# Working through an antibody interface on Vps28

The binder, an antibody Fv, covers a mostly helical surface and an adjoining loop of vacuolar protein sorting-associated protein 28 homolog (Vps28), from Protostomia. Every structure and outcome here is computed, and none has been confirmed by experiment.

Target: MCKYKMDCPAALERIKEGRPITIKDDKMNISKSIADFVSLSITVMDKLRMDMHAVDQIYPDLKELYEIMSRLSILPSDFEGRDKVKCWIDKLDGMTASDVLSESESRQLVFDIESSYNAFDRVLHTSS

Starting design: VH: QVQLQQSGPELVKPGVSVKISCKASGYTFTDYAIYWVKQRPGQGLEWIGWIATYRGKTKYNEKFKGKATLTADTSSSTASMQLSSLTSEDSAVYFCARLEGAIRNYWGQGTSVTVSS VL: DIVLTQSPASLAVSLGQRATISCRASESLSSLLQHLFNWYQQKPGQPPKLLIYRASTLESGIPARFSGSGSRTDFTLTINPVEADDVATYYCQQRTSDYLTFGSGTKLEIK

The predicted pose of the binder on its target:
Amino acid sequence: MCKYKMDCPAALERIKEGRPITIKDDKMNISKSIADFVSLSITVMDKLRMDMHAVDQIYPDLKELYEIMSRLSILPSDFEGRDKVKCWIDKLDGMTASDVLSESESRQLVFDIESSYNAFDRVLHTSS
Amino acid sequence: QVQLQQSGPELVKPGVSVKISCKASGYTFTDYAIYWVKQRPGQGLEWIGWIATYRGKTKYNEKFKGKATLTADTSSSTASMQLSSLTSEDSAVYFCARLEGAIRNYWGQGTSVTVSS
Amino acid sequence: DIVLTQSPASLAVSLGQRATISCRASESLSSLLQHLFNWYQQKPGQPPKLLIYRASTLESGIPARFSGSGSRTDFTLTINPVEADDVATYYCQQRTSDYLTFGSGTKLEIK
């Protein structure tokens, strides 16, 4: 289970990435990113349900999902949903394009995407 | 442009089988499931099942297990539904549809099946 | 499986007035599953036409007098003002990873 990054000087510098420049996101850009996150989360879940679980079918979507979360300044730098998606990206990086997720891995990825979305939604509702 | 073109109307006798086709164009057929929906005259919409065209995985509404059989032919980009042991209760319009997440939905034009003695 | 209970079964509304159609899910939908909740319009002899997706997002080309709201178990389609072209049957629909469910439909008529 991929829970923590190494805490070292370089990693500490990256943890401080939640700096003021991301405050420049306007309401329109934030709304678009939220819609993209929702749409892509659903797309990944659909692919997995359809047994479209080869690395080359899932990896691009996970990368895009991670990128969306990384540019949303309203998310804390240690947002658990981002960490979960990153763990999956790291796992798939070690596989080949034609490798496939097992049934249990597919179910776990669906659960992790849903959990990531629920955490995201909680940030939107409670912190605003 | 995404299109789902269904086969033409069927007039059949009770007790036989019928096969309805749904030919997809304008997208990569194996990227999406095809859903099948029944609508009897003056009645609501009723989900029959779906087929994930990539590897042929299916899921059926329990009510239609044994009645409907879903298949897909990736070489012709065609999904098909076979209805067996037809009765008058099977007289309906049958739709195929591509549904994707919360995004655009594409529906076939419908295929009328009339079961008459 | 989630059951969608739609009400009323039929509704007669004067032109220019508001129509409200309700759909209740048998279980509270998770935040993500609520985005798999849709509203359709169907006219005789036509396939269903998507009006609202993600519970409240208006589909492209659909007039702004259509709106969707609600969450968890209770969802509402509102048509305001009702126009003659709105005579149709309306369905709520929910999808999970394993199944697709429709409400029983609401027939809208003009008084």
């Amino acid at each position: 289970m991929c829970k923590y990054k190494m805490d070292c000087p370089a990693a500490l510098e990256r943890i401080k990435e939640g700096r003021p420049i991301t405050i420049k996101d306007d309401k329109m850009n934030i709304s678009k990113s939220i819609a993209d996150f929702v749409s892509l989360s659903i797309t990944v879940m659909d692919k997995l349900r359809m047994d479209m679980h080869a690395v080359d079918q899932i990896y691009p979507d996970l990368k895009e999902l991670y990128e969306i979360m990384s540019r949303l300044s309203i998310l804390p730098s240690d947002f658990e949903g981002r960490d979960k998606v990153k763990c999956w990206i790291d796992k798939l990086d070690g596989m080949t394009a034609s490798d496939v997720l097992s049934e249990s891995e597919s179910r776990q990825l669906v659960f992790d995407i849903e959990s990531s979305y629920n955490a995201f939604d909680r940030v939107l509702h409670t912190s605003s | 442009q995404v299109q789902l073109q269904q086969s033409g109307p069927e007039l059949v006798k009770p007790g036989v089988s019928v096969k309805i086709s749904c030919k997809a164009s304008g997208y990569t057929f194996t990227d999406y499931a095809i859903y099948w929906v029944k609508q009897r005259p003056g009645q609501g919409l009723e989900w029959i099942g779906w087929i994930a065209t990539y590897r042929g995985k299916t899921k059926y509404n329990e009510k239609f297990k044994g009645k409907a059989t879903l298949t897909a032919d990736t070489s012709s980009s065609t999904a098909s539904m076979q209805l067996s042991s037809l009765t008058s209760e099977d007289s309906a319009v049958y739709f195929c549809a591509r549904l994707e997440g919360a995004i655009r939905n594409y529906w076939g034009q419908g295929t009328s099946v009339t079961v008459s003695s | 499986d989630i059951v969608l209970t739609q009400s009323p079964a039929s509704l007669a509304v004067s032109l220019g007035q508001r129509a409200t159609i309700s759909c209740r899910a048998s279980e509270s939908l998770s935040s993500l599953l609520q985005h798999l909740f849709n509203w359709y319009q169907q006219k005789p002899g036509q396939p269903p036409k998507l009006l609202i997706y993600r519970a409240s997002t208006l589909e492209s080309g659909i007039p702004a007098r259509f709106s969707g709201s609600g969450s968890r178990t209770d969802f509402t389609l509102t048509i305001n003002p009702v126009e003659a072209d709105d005579v149709a049957t309306y369905y709520c629909q929910q999808r999970t990873s394993d199944y697709l469910t429709f409400g029983s439909g609401t027939k809208l008529e003009i008084k």

Numbering is sequential along each chain. Binder residues are marked VH or VL; unmarked residues belong to the target.

## Variant 1

VH tyrosine 35 hydrogen-bonds to Arg49, and VL arginine 54 grazes Ala35 and Val38. With both mutated to lysine, is tighter binding predicted?

Result: No, predicted binding is much weaker than the starting design's. No reliable pose emerges. Placing a positive charge near Arg49 may be responsible.

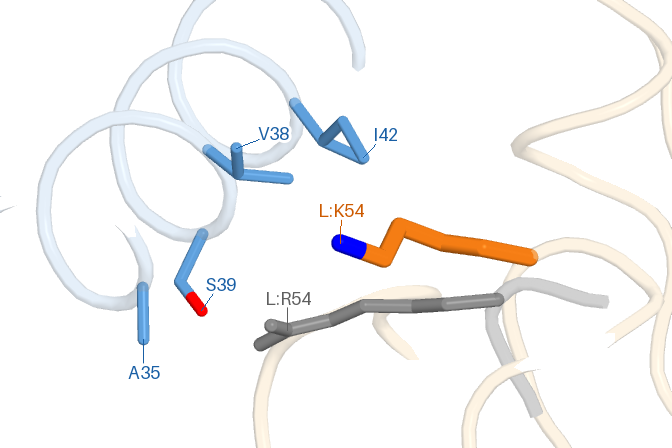
VL arginine 54 to lysine near Ala35, Val38 and Ile42, with the old side chain gray, the new orange and target residues blue. Here and below, any dashes link polar atoms that lie close in one sampled model; the text counts only contacts that most of the models share.

## Variant 2

VH Ala52 rests on Met50, while VL Ser97 touches Arg49. How do VH alanine 52 to glycine and VL serine 97 to phenylalanine alter predicted recognition?

Result: It improves greatly, giving the best design so far. VH Gly52 only brushes Met50, but VL Phe97 packs against Ile42, Met45, Asp46 and Arg49, keeping a backbone hydrogen bond to Arg49. Covering this partly hydrophobic patch probably drives the gain.

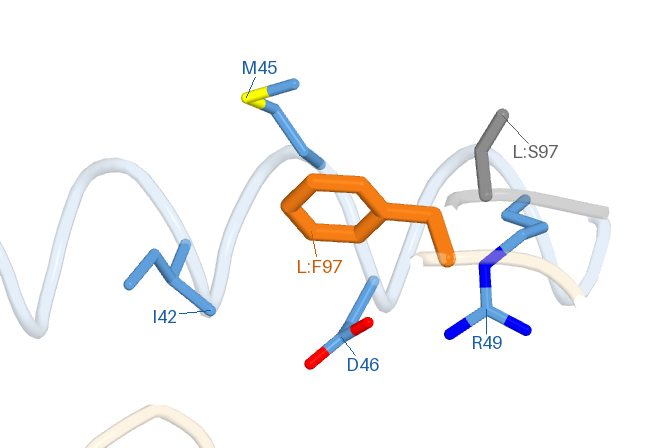
VL serine 97 to phenylalanine, with Ile42, Met45, Asp46 and Arg49.

## Variant 3

VH Asp31 skims Met50 and Met52; VL Leu32 packs against Ile42, Met45 and Tyr117. What is the predicted effect of VH aspartate 31 to methionine with VL leucine 32 to aspartate?

Result: Negative, strongly so. The pose becomes uncertain, plausibly because burying a carboxylate among hydrophobic side chains is costly.

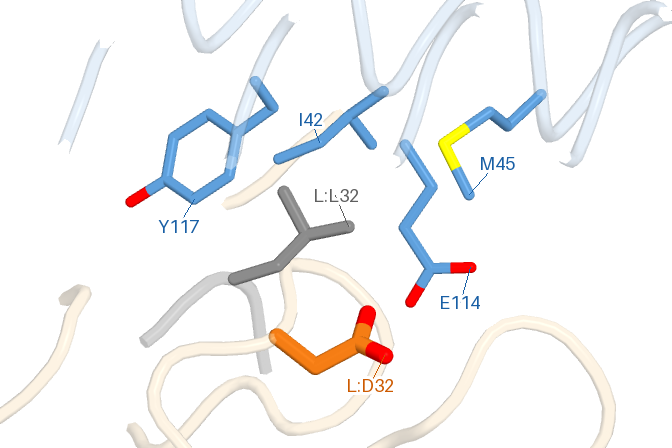
VL leucine 32 to aspartate, laid onto the earlier pose, with Ile42, Met45 and Tyr117.

## Variant 4

This variant combines VH aspartate 31 to glycine, VH arginine 55 to leucine, VL leucine 32 to methionine and VL aspartate 98 to leucine. The originals respectively graze Met50, hydrogen-bond to Asp51's backbone, sit against Ile42 and brush Arg49. Is it expected to bind more tightly than the best design so far?

Result: No, predicted binding is far weaker. VL Met32 keeps the leucine's partners, but the pose shifts, VH Leu55 lacks the hydrogen bond and VH Trp50 leaves Arg49. No single cause can be isolated.

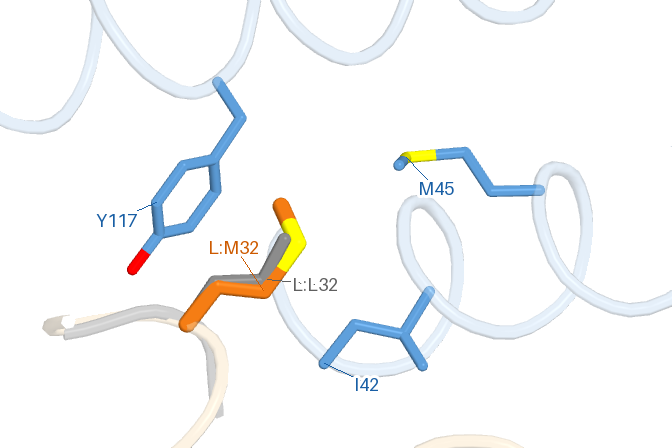
VL leucine 32 to methionine, the old binder laid onto the new pose, with Ile42, Met45 and Tyr117.

## Variant 5

VH Lys57 forms a salt bridge with Asp51, and VL Leu32, Leu36 and Phe97 all touch Ile42. How does predicted recognition respond to VH lysine 57 to threonine plus VL leucine 32 to isoleucine, leucine 36 to valine and phenylalanine 97 to isoleucine?

Result: It worsens sharply, leaving no dependable pose. Threonine cannot form the salt bridge, and the β-branched replacements may fit poorly around Ile42.

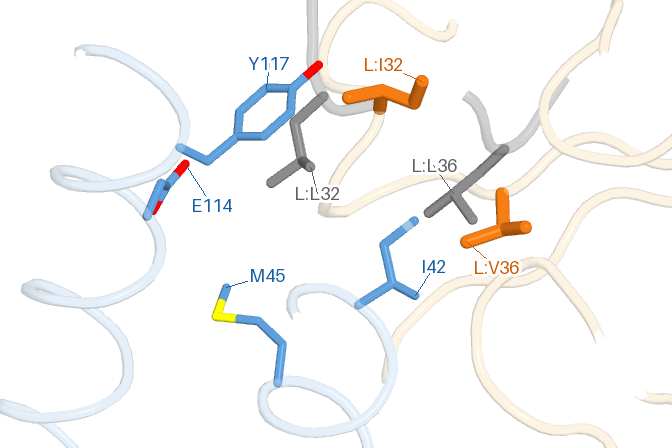
VL leucine 32 to isoleucine and leucine 36 to valine, with Ile42, Met45 and Tyr117.

## Variant 6

VL Ser31 hydrogen-bonds to Tyr117 and Asp121, beside VL Leu32 on the hydrophobic patch. What is the computed effect of VL serine 31 to glycine with leucine 32 to histidine?

Result: Strongly negative. The model finds no convincing pose. Removing a hydroxyl and putting a polar ring on the patch could both hurt.

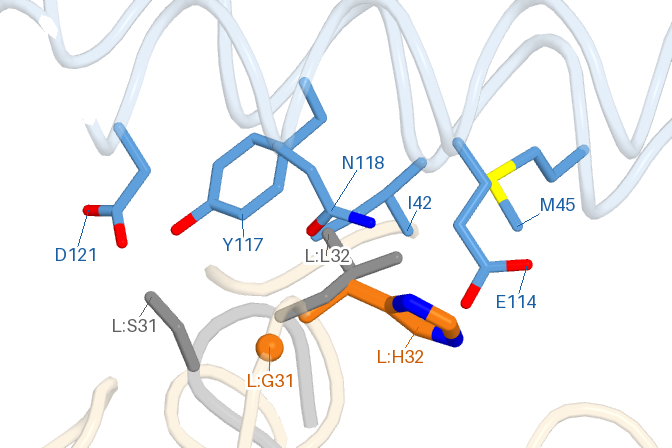
VL serine 31 to glycine and leucine 32 to histidine, laid onto the earlier pose, with Ile42, Tyr117 and Asp121.

## Variant 7

VH Lys57 touches Met50 and Asp51, and VL Phe97 covers Ile42 and Met45. Does VH lysine 57 to arginine with VL phenylalanine 97 to glycine tighten predicted binding?

Result: No, it is much weaker. VH Arg57 loses the Asp51 salt bridge despite its charge, and VL Gly97 merely grazes Arg49. Both losses probably contribute.

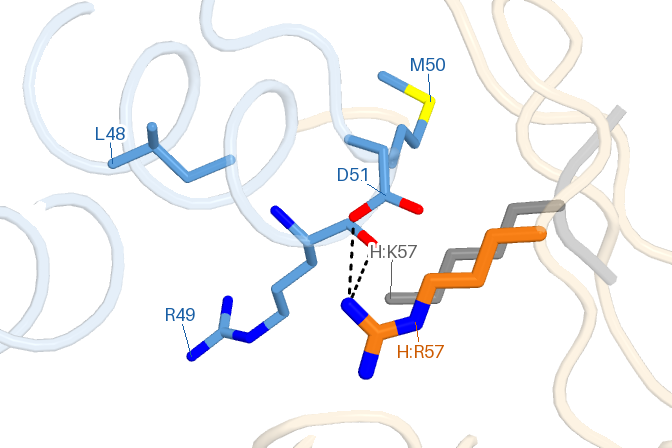
VH lysine 57 to arginine, with Arg49, Met50 and Asp51.

## Variant 8

VH Ala33 lightly touches Met50, and VH Arg55 hydrogen-bonds to Asp51's backbone. How do VH alanine 33 to glutamate and arginine 55 to leucine change modelled recognition?

Result: It worsens greatly. VH Glu33 gains a salt bridge with Arg49 but lies near Asp46, where repulsion may outweigh the benefit. VH Leu55 also loses the hydrogen bond.

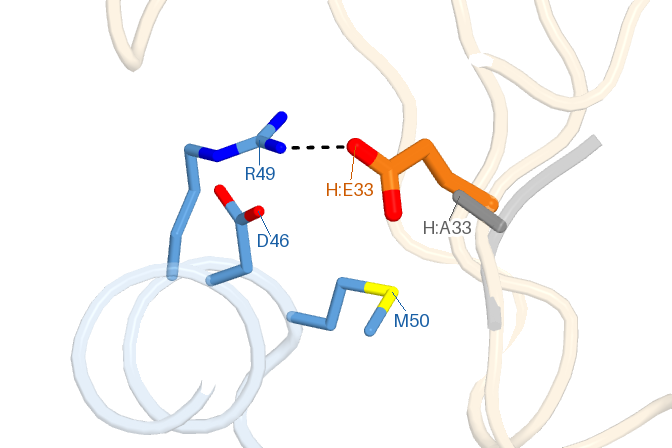
VH alanine 33 to glutamate, with Asp46, Arg49 and Met50.

## Variant 9

VH Thr53 and Leu99 make no steady contact; VL His35 touches Val38 and hydrogen-bonds to Tyr117; VL Phe97 covers Ile42 and Met45. What is the predicted effect of VH threonine 53 to proline and leucine 99 to phenylalanine, with VL histidine 35 to leucine and phenylalanine 97 to glycine?

Result: Negative. VL Leu35 reaches Ile42 but cannot hydrogen-bond to Tyr117, and VL Gly97 again gives up the ring's packing, a likely cost.

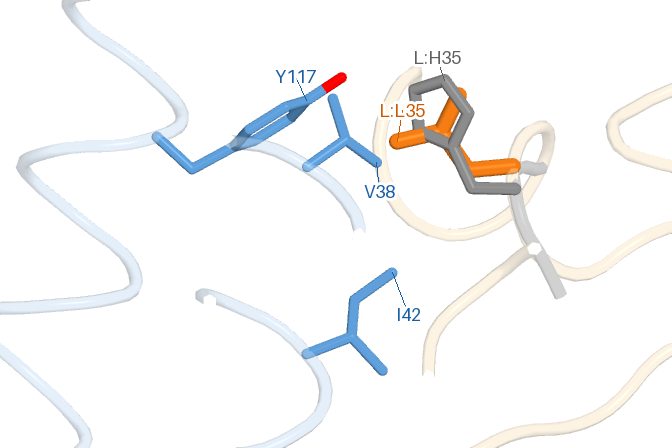
VL histidine 35 to leucine, with Val38, Ile42 and Tyr117.

## Variant 10

VH Thr53 lacks steady contacts, and VL His35 meets Val38 and Tyr117. Is VH threonine 53 to proline with VL histidine 35 to glutamine predicted to bind more tightly?

Result: Yes, and it becomes the best design so far. VL Gln35 packs only on Val38, while VL Leu32 adds Glu114. These contacts hardly explain the gain; VH Pro53, still off the target, might stiffen its loop.

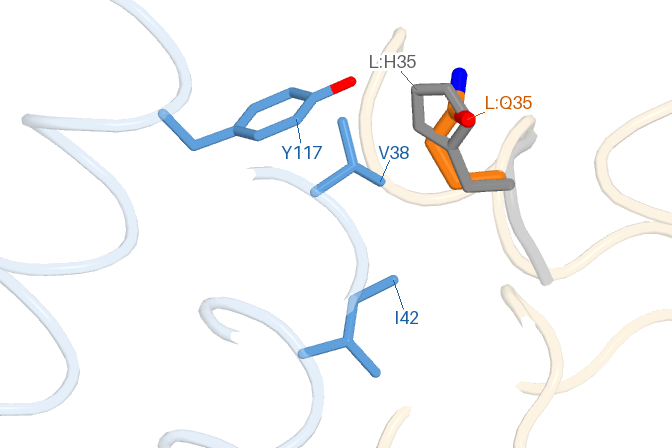
VL histidine 35 to glutamine, with Val38, Ile42 and Tyr117.

## Variant 11

VH Asp31 and Tyr32 graze Met50; VH Leu99 and Asn105 have no steady partners. How is recognition expected to change with VH aspartate 31 to asparagine, tyrosine 32 to asparagine, leucine 99 to phenylalanine and asparagine 105 to glycine?

Result: Predicted recognition improves, and all four are carried forward. The new residues touch little, but VH Gly101 gains a backbone hydrogen bond to Ser39, and VH Ala102 and Ile103 reach Ile42. This suggests an indirect repositioning of CDR-H3.

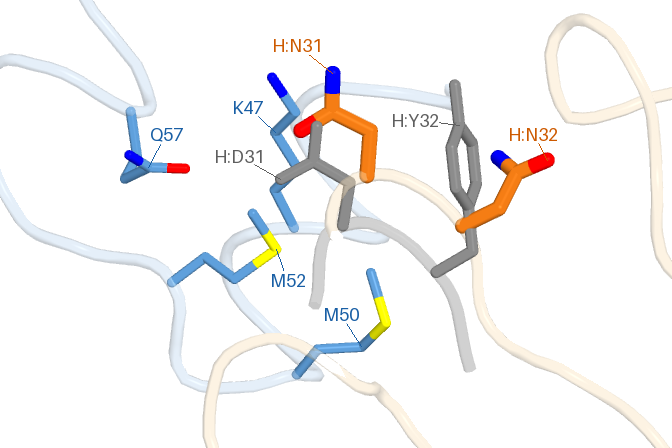
VH aspartate 31 and tyrosine 32, each to asparagine, with Lys47, Met50, Met52 and Gln57.

## Variant 12

VH Gly101 bonds to Ser39, and VL Phe97 packs against Ile42 and Met45. What does VH glycine 101 to proline with VL phenylalanine 97 to valine do to predicted binding?

Result: Negative, by a wide margin. VH Pro101 keeps the bond, but VL Val97 touches only Arg49. Valine seems too short for the patch, and proline may strain the loop.

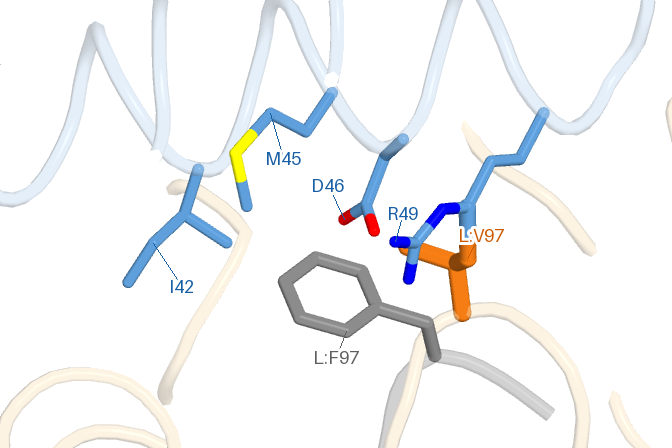
VL phenylalanine 97 to valine, with Ile42, Met45 and Arg49.

## Variant 13

VH Tyr54 lies against Met52 and Gln57, and VH Ala102 against Ile42. Do VH tyrosine 54 to tryptophan and alanine 102 to phenylalanine strengthen predicted binding?

Result: No, it is weaker. VH Trp54 keeps both partners, and VH Phe102 adds Thr43, Asp46 and Met50. The contacts do not explain the loss, though crowding is possible.

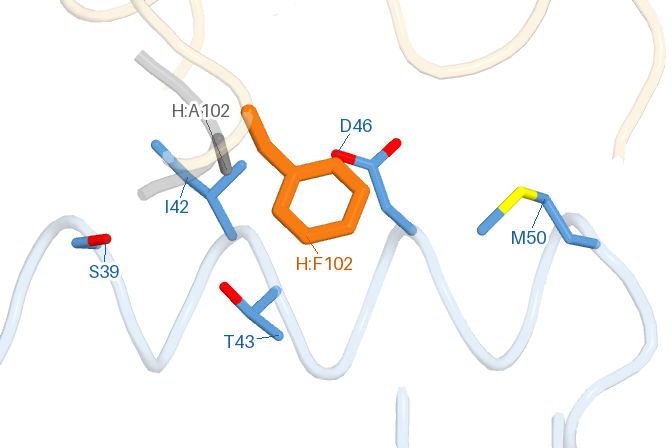
VH alanine 102 to phenylalanine, with Ile42, Thr43, Asp46 and Met50.

## Variant 14

VH Tyr54 touches Met52 and Gln57; VL Phe97 touches Ile42 and Met45. How do VH tyrosine 54 to asparagine and VL phenylalanine 97 to methionine affect computed recognition?

Result: It is essentially unchanged, so neither is kept. VH Asn54 hydrogen-bonds to Gln57, and VL Met97 uses its backbone to bond to Arg49. These bonds may offset lost packing.

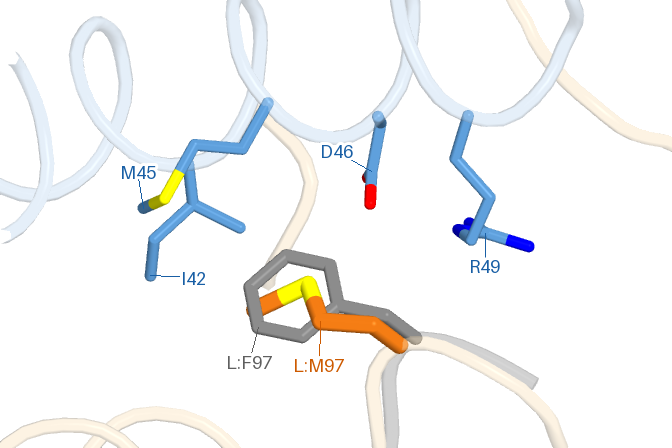
VL phenylalanine 97 to methionine, with Ile42, Met45 and Arg49.

## Variant 15

VH Asn32 and Gly52 both brush Met50. What is the predicted effect of VH asparagine 32 to leucine with glycine 52 to alanine?

Result: Neutral, and neither is kept. VH Leu32 makes no steady contact, while VH Ala52 packs on Met50 again. This hints that VL Phe97 supplied the gain in variant 2.

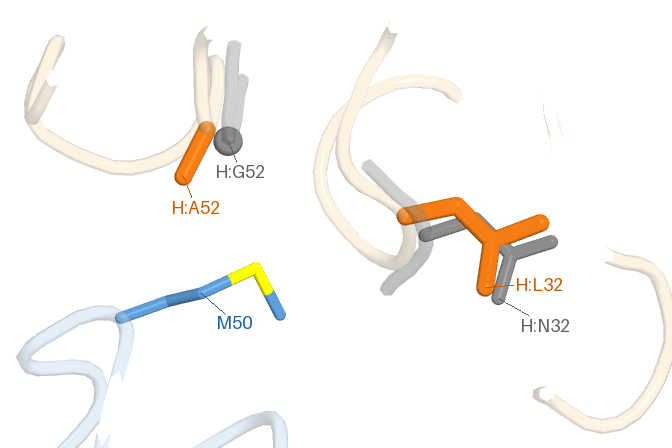
VH asparagine 32 to leucine and glycine 52 to alanine, with Met50.

## Variant 16

VH Ala102 touches Ile42, and VL Gln35 now touches Val38 and Tyr117. Is binding predicted to tighten with VH alanine 102 to glycine and VL glutamine 35 to leucine?

Result: No, it weakens. VL Leu35 adds Ile42, but VH Gly102 only skims it, and VL Ser31 loses a hydrogen bond to Tyr117. As in variant 9, the leucine may disturb that neighbouring bond.

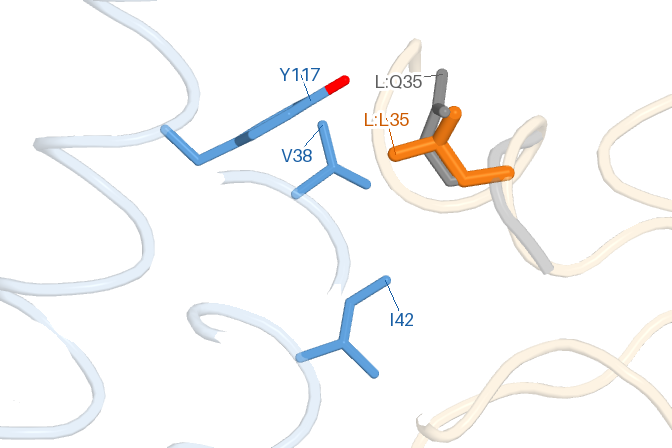
VL glutamine 35 to leucine, with Val38, Ile42 and Tyr117.

## Variant 17

VH Gly52 grazes Met50, and VH Arg55 rests on Asp51. How do VH glycine 52 to phenylalanine and arginine 55 to tyrosine alter predicted recognition?

Result: It worsens. VH Phe52 packs on Met50 and Met52, and VH Tyr55 on Asp51, but VH Lys57 loses its hydrogen bond to Arg49's backbone. The added bulk or lost positive charge may be responsible.

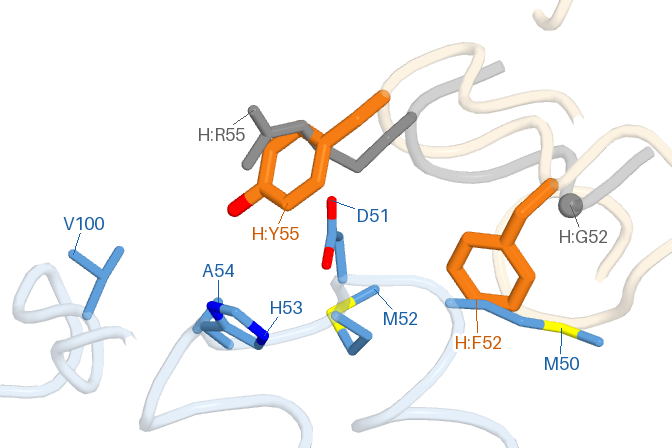
VH glycine 52 to phenylalanine and arginine 55 to tyrosine, with Met50, Asp51 and Met52.

## What this target wants

The overall best is variant 11, which includes the mutations of variants 2 and 10. It is predicted to bind far better than the starting design, with a confidently modelled interface.

Final design: VH: QVQLQQSGPELVKPGVSVKISCKASGYTFTNNAIYWVKQRPGQGLEWIGWIGPYRGKTKYNEKFKGKATLTADTSSSTASMQLSSLTSEDSAVYFCARFEGAIRGYWGQGTSVTVSS VL: DIVLTQSPASLAVSLGQRATISCRASESLSSLLQQLFNWYQQKPGQPPKLLIYRASTLESGIPARFSGSGSRTDFTLTINPVEADDVATYYCQQRTFDYLTFGSGTKLEIK

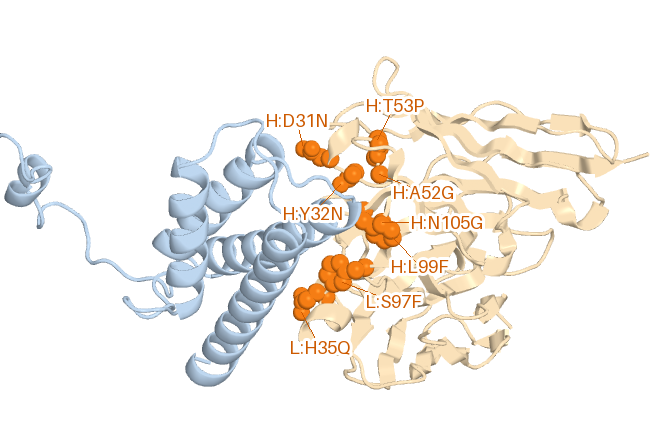
The final complex, target pale blue and binder pale orange, with side chains that differ from the start as orange spheres.

The predictions favor hydrophobic cover over Ile42 and Met45, centred on VL Leu32 and Phe97 and supported by VL Leu36 and VH Ala102 and Ile103. Polar contacts surround it: VL Ser31 with Tyr117 and Asp121, VL Arg95 with Asp46, VH Lys57 with Asp51, and the VH Gly101 backbone with Ser39. They also favor glutamine at VL 35 and small residues at VH 52 and 102.

Because mutations always came in groups, the cautions are inferences. The predictions argue against replacing VL Leu32 or VH Lys57, shrinking VL Phe97 to glycine or valine, and placing an acid near Asp46, even when it can pair with Arg49.